# Reading a nanobody interface, mutation by mutation

The target is a STAS/SEC14 domain-containing protein from Cytophagales, possibly just one domain of it, and the binder is a nanobody.

Target sequence: MNLQAQTLLREAEQLDNRTLDDFIDQVVSLRVRRSYPQQEEALLLKRINKGLPTVQVQRLRALKQKLRQDGLTPAEHDELVRLIEKTENLTVRRLKYLTTLARLRHTTVRDLMQQLGLGTSHERLRANENKQ

Starting nanobody: QLQLVETGGGLVKPGGSLRLSCVVSGFTISDRIMAWVRQAPGKELEWVSTIWGDGDYLNYEDSVRGRFTISTDNAKNTLYLQMSSLKPEDTAVYYCARVTDLFGGSIDDFDPWGQGTQVTVSS

Predicted structure:
């Protein structure tokens, strides 16, 4: 590893884990763009479509349902908070990838999400199709 | 302690303008997804607008697109909604909220919530 790369690595050691993960993602994207520019969008699409593992999604739903019915133990409440935080962090990372892809396609994140079939499903906040 | 405080509501004639503010304490809005939602009398909550990344992501409910502008001032940790060309159907309590799951699609994906500010558009 040459002197310039060693310097970059030493500086990267000072990053917190979240910032380091973002840096790694950008370096990988740079490397793909350099050699395989046609594959940059495929990488972004893969990252955009990566959700939480199904087991974690099911556990989150179960904890929310239990909270509404019976309440949670302190341990279950802590687990719910951690799963909500994981969901929020993943949402932000997916938005970062969508922003990058929208720039490459010269469009907005909103239009890109509609094109990809990703819901801004809070737009569907009608409670019920109920009678008045 | 997490706190969101909405201000700037009031009574305004149709065609008028208002600017809503949401001052946030207890977390930093610059790395979070923030939204405005509203509730008209006798109606369910309705999403109005969402922002992330100083405007890298912006979205608006169709009926307010072109009339409302969401923005942030990260130095003041404050979310704004500039409303113009107001209509009687914009009458509602307006809340600011943090979005925890943009792709999940239920009302419980907005947490925490502010206390709300009343906007009334009337002749």
């Amino acid at each position: 590893m040459n002197l310039q790369a060693q310097t970059l690595l030493r500086e990267a050691e000072q990053l917190d884990n979240r910032t380091l993960d973002d840096f790694i993602d950008q370096v990988v994207s740079l490397r793909v763009r350099r050699s395989y520019p046609q594959q940059e969008e495929a990488l972004l699409l893969k990252r955009i479509n990566k959700g939480l593992p199904t087991v974690q999604v099911q556990r989150l739903r179960a904890l929310k349902q239990k909270l509404r019915q019976d309440g949670l133990t302190p341990a279950e409440h802590d687990e719910l908070v951690r799963l909500i935080e994981k969901t929020e962090n993943l949402t932000v990372r997916r938005l970062k990838y969508l922003t990058t892809l929208a720039r490459l396609r010269h469009t907005t994140v909103r239009d890109l999400m509609q094109q990809l079939g990703l819901g801004t499903s809070h737009e569907r906040l009608r409670a019920n199709e109920n009678k008045q | 302690q997490l706190q969101l405080v909405e201000t700037g509501g009031g009574l305004v004639k149709p065609g008028g303008s208002l600017r809503l503010s949401c001052v946030v304490s207890g977390f930093t809005i610059s790395d979070r997804i923030m939204a405005w939602v509203r509730q008209a009398p006798g109606k369910e909550l309705e999403w109005v607008s969402t922002i992330w990344g100083d405007g890298d992501y912006l979205n608006y409910e169709d009926s307010v697109r072109g009339r409302f502008t969401i923005s942030t001032d990260n130095a003041k940790n404050t979310l704004y909604l500039q409303m113009s060309s107001l209509k009687p159907e914009d009458t509602a309590v307006y809340y600011c909220a943090r979005v925890t799951d943009l792709f999940g699609g239920s009302i419980d994906d907005f947490d925490p919530w502010g206390q709300g500010t009343q906007v009334t558009v009337s002749s």

The site is mostly helical. Target residues I84, T87, T91, V92, L95 and M113 offer surface to pack against, alongside the charged K64, E88 and R110. Numbering runs sequentially along each chain, not by an antibody scheme.

Every structure and every effect on binding here is computed, not measured. Each mutant is made from and compared with the baseline, the best design so far.

## 1. D101->N

Problem: What happens when an aspartate in the binder's CDR3 loop loses its charge?

Solution: D101->N raises predicted affinity and becomes the baseline. Both side chains pack against target T87, so the contacts don't explain the gain. A neutral amide may sit more comfortably near the target's acidic E88.

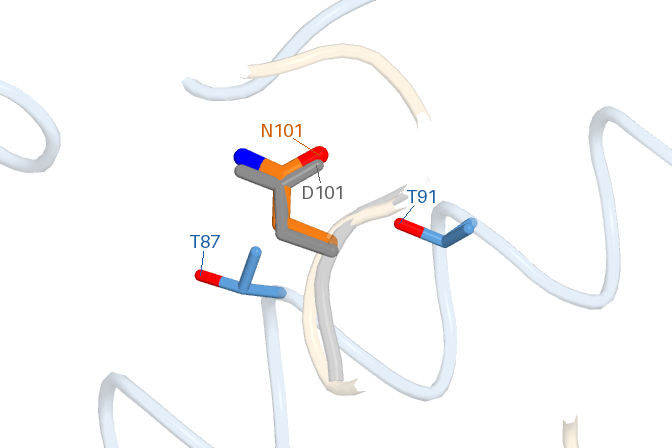
D101->N, with the old side chain gray, the new one orange, and target T87 and T91 blue. Only one of the repeated predictions is pictured each time, with dashes for its possible hydrogen bonds; the text goes by what most predictions agree on, which may be fewer bonds.

## 2. R32->Y

Problem: How does an aromatic ring compare with arginine in CDR1?

Solution: Computed binding goes down with R32->Y. The arginine forms a salt bridge with target E88 and a hydrogen bond with target N89. Tyrosine still rests against E88 but makes neither link, which may account for the drop.

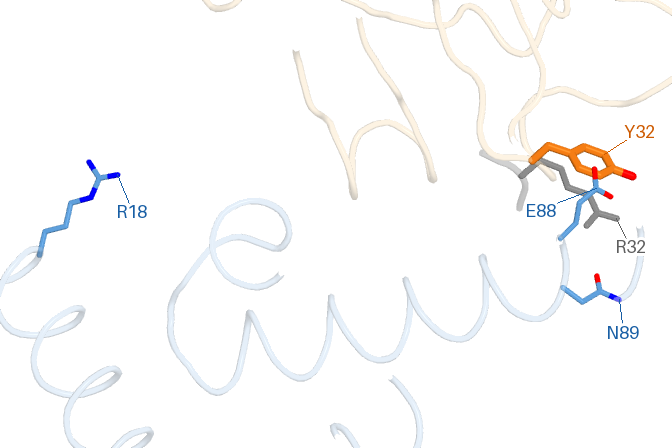
R32->Y beside target R18, E88 and N89.

## 3. W52->S

Problem: What does a small polar residue do in place of CDR2's tryptophan?

Solution: W52->S is predicted to destabilize the complex. The broad ring covers target V92, L95 and K96, whereas serine only grazes L95. New polar contacts elsewhere apparently cannot replace that packing.

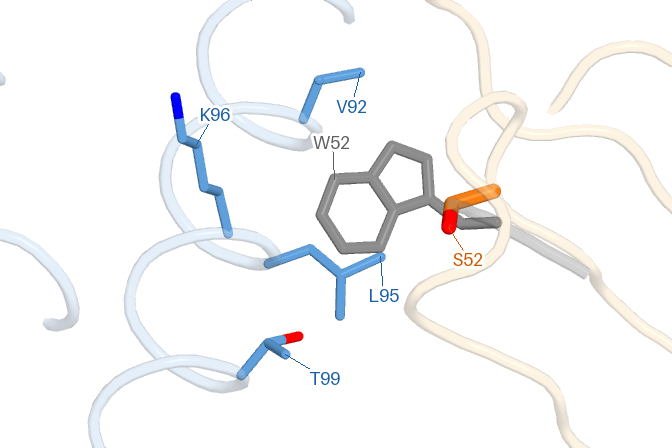
W52->S with target V92, L95, K96 and T99.

## 4. R32->K/T50->Y

Problem: What if binder position 32 stays positive while position 50 grows?

Solution: Predicted affinity is lower for R32->K/T50->Y. Lysine keeps the salt bridge to target E88 but loses the packing there and the hydrogen bond to target N89. Neither residue at binder position 50 touches the target consistently, and the nanobody shifts on the site. Either mutation could be responsible.

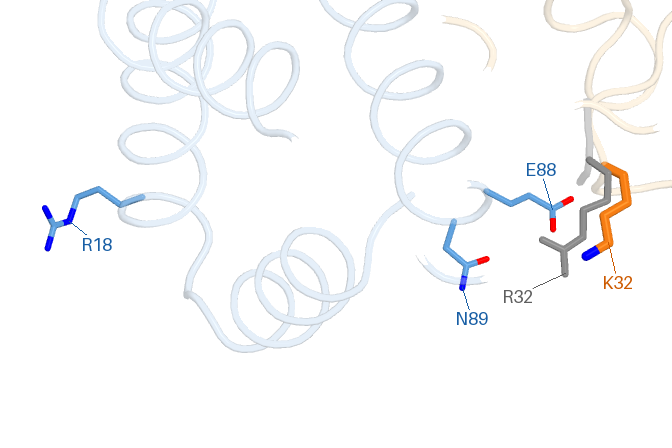
R32->K near target R18, E88 and N89.

## 5. Y57->F/R98->S

Problem: What follows from removing a hydroxyl in CDR2 and a charge in CDR3?

Solution: Y57->F/R98->S sends computed binding sharply down. In the baseline, binder Y57 lies against target L95, V109 and M113, and binder R98 forms a salt bridge with target E88. The mutant cannot be placed reliably on the target, so its contacts are unknown.

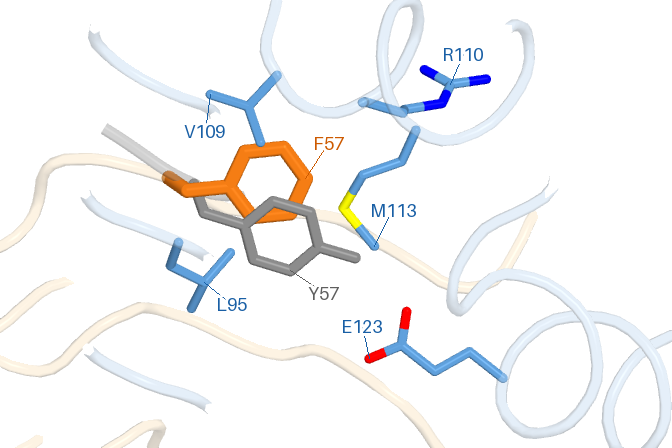
Y57->F, overlaid on the baseline's pose, with target L95, V109, R110, M113 and E123.

## 6. G105->F

Problem: How does the interface respond when a CDR3 glycine gains a ring?

Solution: G105->F lowers predicted affinity. Glycine has no lasting contact here, and phenylalanine reaches target R124. However, binder W52 loses target V92, binder F103 loses target L95, and binder R32 loses target N89. The added contact seems to cost more than it brings.

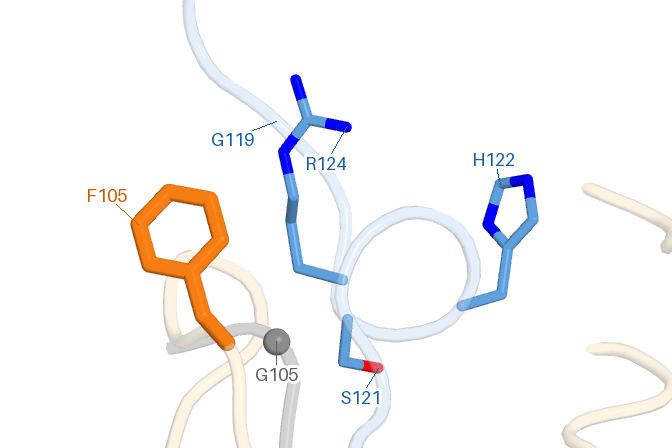
G105->F among target G119, S121, H122 and R124.

## 7. T100->Y

Problem: What about a ring in place of CDR3's threonine?

Solution: T100->Y is predicted to stabilize the complex and is carried forward. Threonine packs only against target I84 and shares a backbone hydrogen bond with target E88. Tyrosine keeps both, spreads over target T87 and E88, and adds a hydrogen bond to target K64 and a backbone one to target T91. A ring with a polar tip plausibly suits this helical surface edged by lysine.

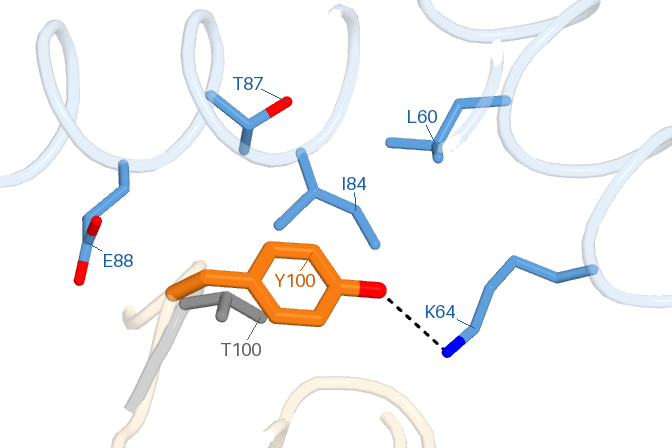
T100->Y with target L60, K64, I84, T87 and E88.

## 8. Y100->M

Problem: How does a flexible, nonpolar side chain fare in the same spot?

Solution: Predicted affinity is far lower with Y100->M. Methionine still covers target I84, T87 and E88, but the hydrogen bond to target K64 and the backbone bond to E88 disappear. Tyrosine's rigid shape and hydroxyl may both matter.

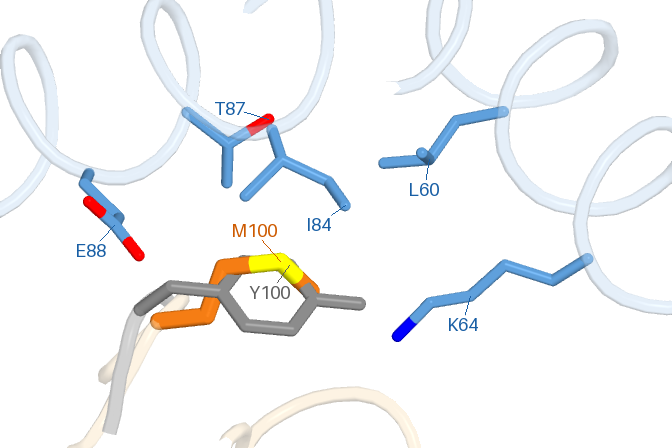
Y100->M facing target L60, K64, I84, T87 and E88.

## 9. R32->G

Problem: What if binder position 32 has no side chain?

Solution: R32->G is predicted to destabilize the complex severely. In this baseline the arginine only brushes target E88, and glycine makes no stable contact, so direct contacts explain little. The nanobody moves, and its Y57 loses target R110 and M113. Arginine may help set the loop's shape or the binder's orientation.

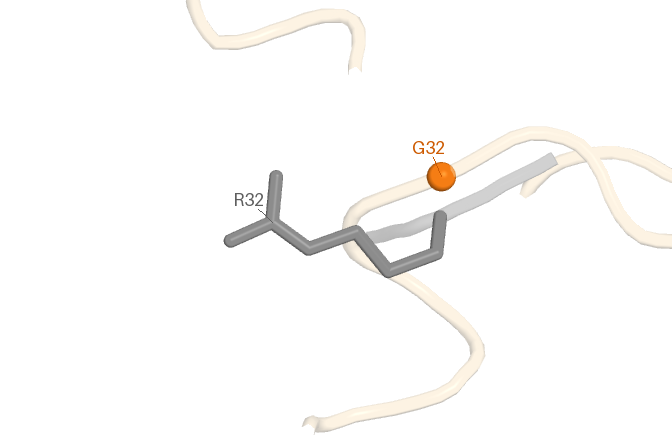
R32->G, with the previous binder overlaid on the new pose.

## 10. L102->R

Problem: What does a positive charge do in place of CDR3's leucine?

Solution: Computed binding falls steeply with L102->R. Leucine nestles against target L95, M113 and T120, while the mutant has no dependable modelled position. Burying a charge in this largely nonpolar patch is probably costly.

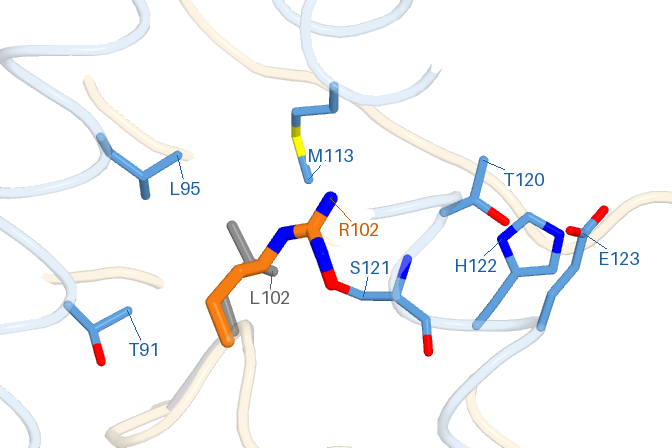
L102->R with nearby target residues, including L95, M113 and T120.

## 11. I33->V/I107->L

Problem: Do two conservative swaps, in CDR1 and CDR3, make a difference?

Solution: Predicted affinity is higher for I33->V/I107->L, the new baseline. Valine only skims target T91 and L95, where isoleucine packs against them, and binder position 107 stays marginal near target H122. Elsewhere, binder R98 regains packing with target E88, and binder F103 with target L95. The neighbours may settle better, but neither mutation can be credited alone.

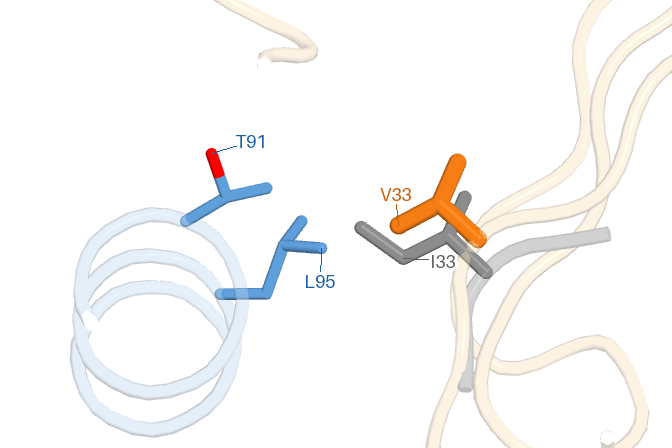
I33->V next to target T91 and L95.

## 12. Y57->F

Problem: What does removing binder Y57's hydroxyl do by itself?

Solution: Y57->F leaves computed binding about unchanged, and the baseline keeps tyrosine. Both rings contact target V109, R110 and M113, so the hydroxyl looks dispensable. This points to R98->S as the likelier cause in mutant 5, though the baseline there is different.

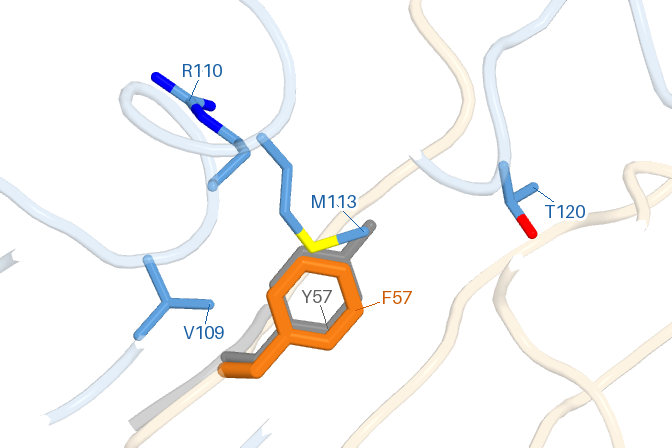
Y57->F against target V109, R110, M113 and T120.

## 13. D31->Q/Y100->Q

Problem: How do glutamines fare at binder positions 31 and 100?

Solution: D31->Q/Y100->Q gives much lower predicted affinity. Binder position 31 trades a salt bridge with target R18 for a faint touch on target V92. Binder Q100 keeps the hydrogen bond to target K64 but loses target T87 and T91. Reaching K64 may not be enough, although the two mutations' effects cannot be separated.

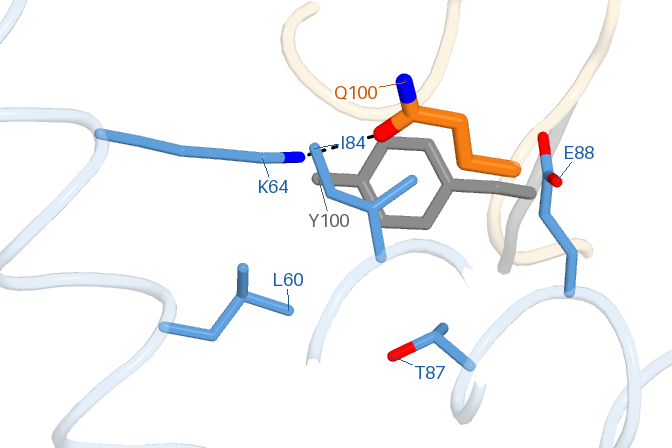
Y100->Q with target L60, K64, I84, T87 and E88.

## 14. V33->F/Y57->F

Problem: What happens with phenylalanines at binder positions 33 and 57?

Solution: V33->F/Y57->F is predicted to destabilize the complex greatly. Binder F33 packs against target T91, V92 and L95, more than valine manages, while binder F57 swaps target R110 and M113 for L95. Binder L102 loses target L95, and binder D31 loses its salt bridge. Since Y57->F alone is about neutral, crowding by F33 is the likely cause.

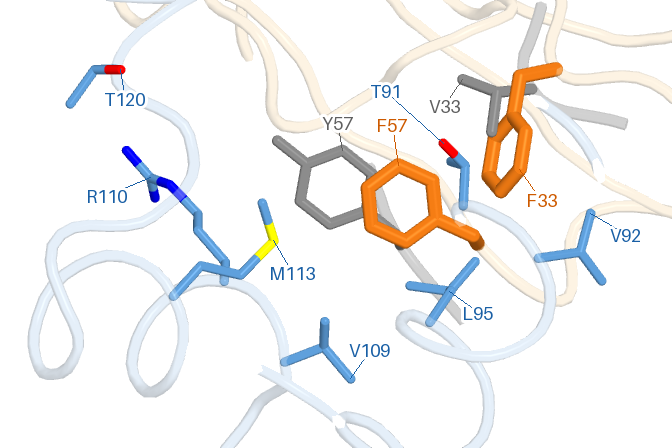
V33->F/Y57->F with target residues including T91, V92, L95, V109 and M113.

## 15. D108->T

Problem: What if CDR3's D108 becomes neutral?

Solution: Computed binding goes down with D108->T. Aspartate makes a salt bridge with target R68 and a backbone hydrogen bond to target K64, while threonine hardly reaches K64. Binder D109 picks up a salt bridge to that lysine, apparently without making up the loss.

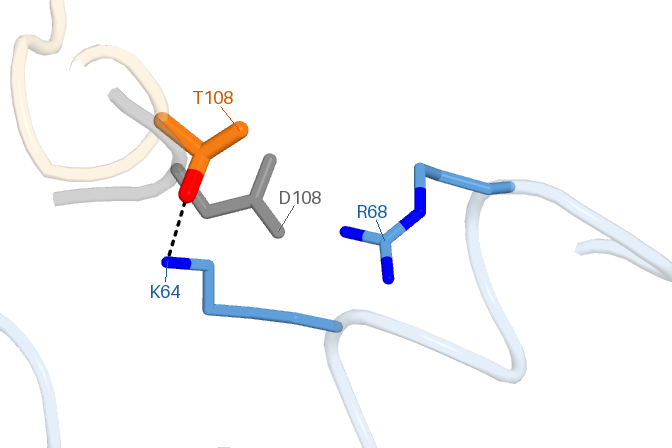
D108->T beside target K64 and R68.

## What this target wants

The best design is mutant 11, which carries I33->V/T100->Y/D101->N/I107->L. Its predicted affinity is far higher than the start's, and its interface is modelled with confidence.

Final nanobody: QLQLVETGGGLVKPGGSLRLSCVVSGFTISDRVMAWVRQAPGKELEWVSTIWGDGDYLNYEDSVRGRFTISTDNAKNTLYLQMSSLKPEDTAVYYCARVYNLFGGSLDDFDPWGQGTQVTVSS

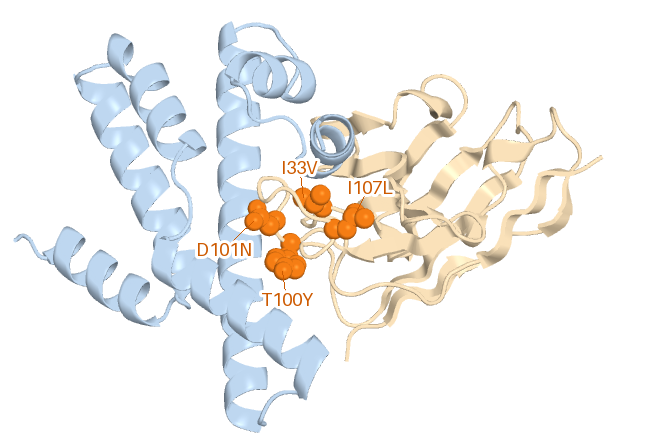
The final complex, with the target pale blue, the binder pale orange, and side chains that differ from the start as orange spheres.

The predictions favor a hydrophobic core around target L95 and M113, built from binder W52, L102 and an aromatic ring at 57. Binder F103 also packs there, though no mutant tests it. At binder position 100 they favor tyrosine, which both covers the helix and reaches target K64.

Around that core, they favor complementary charges: binder R32 and probably R98 at target E88, binder D108 at target R68, and possibly binder D31 at target R18. They also prefer neutral asparagine at binder position 101, and V33 together with L107.

The changes they disfavor in the binder are shrinking W52, charging position 102, replacing R32 or Y100, and adding a bulky ring at 105 or, probably, at 33, where new contacts come with the loss of existing ones.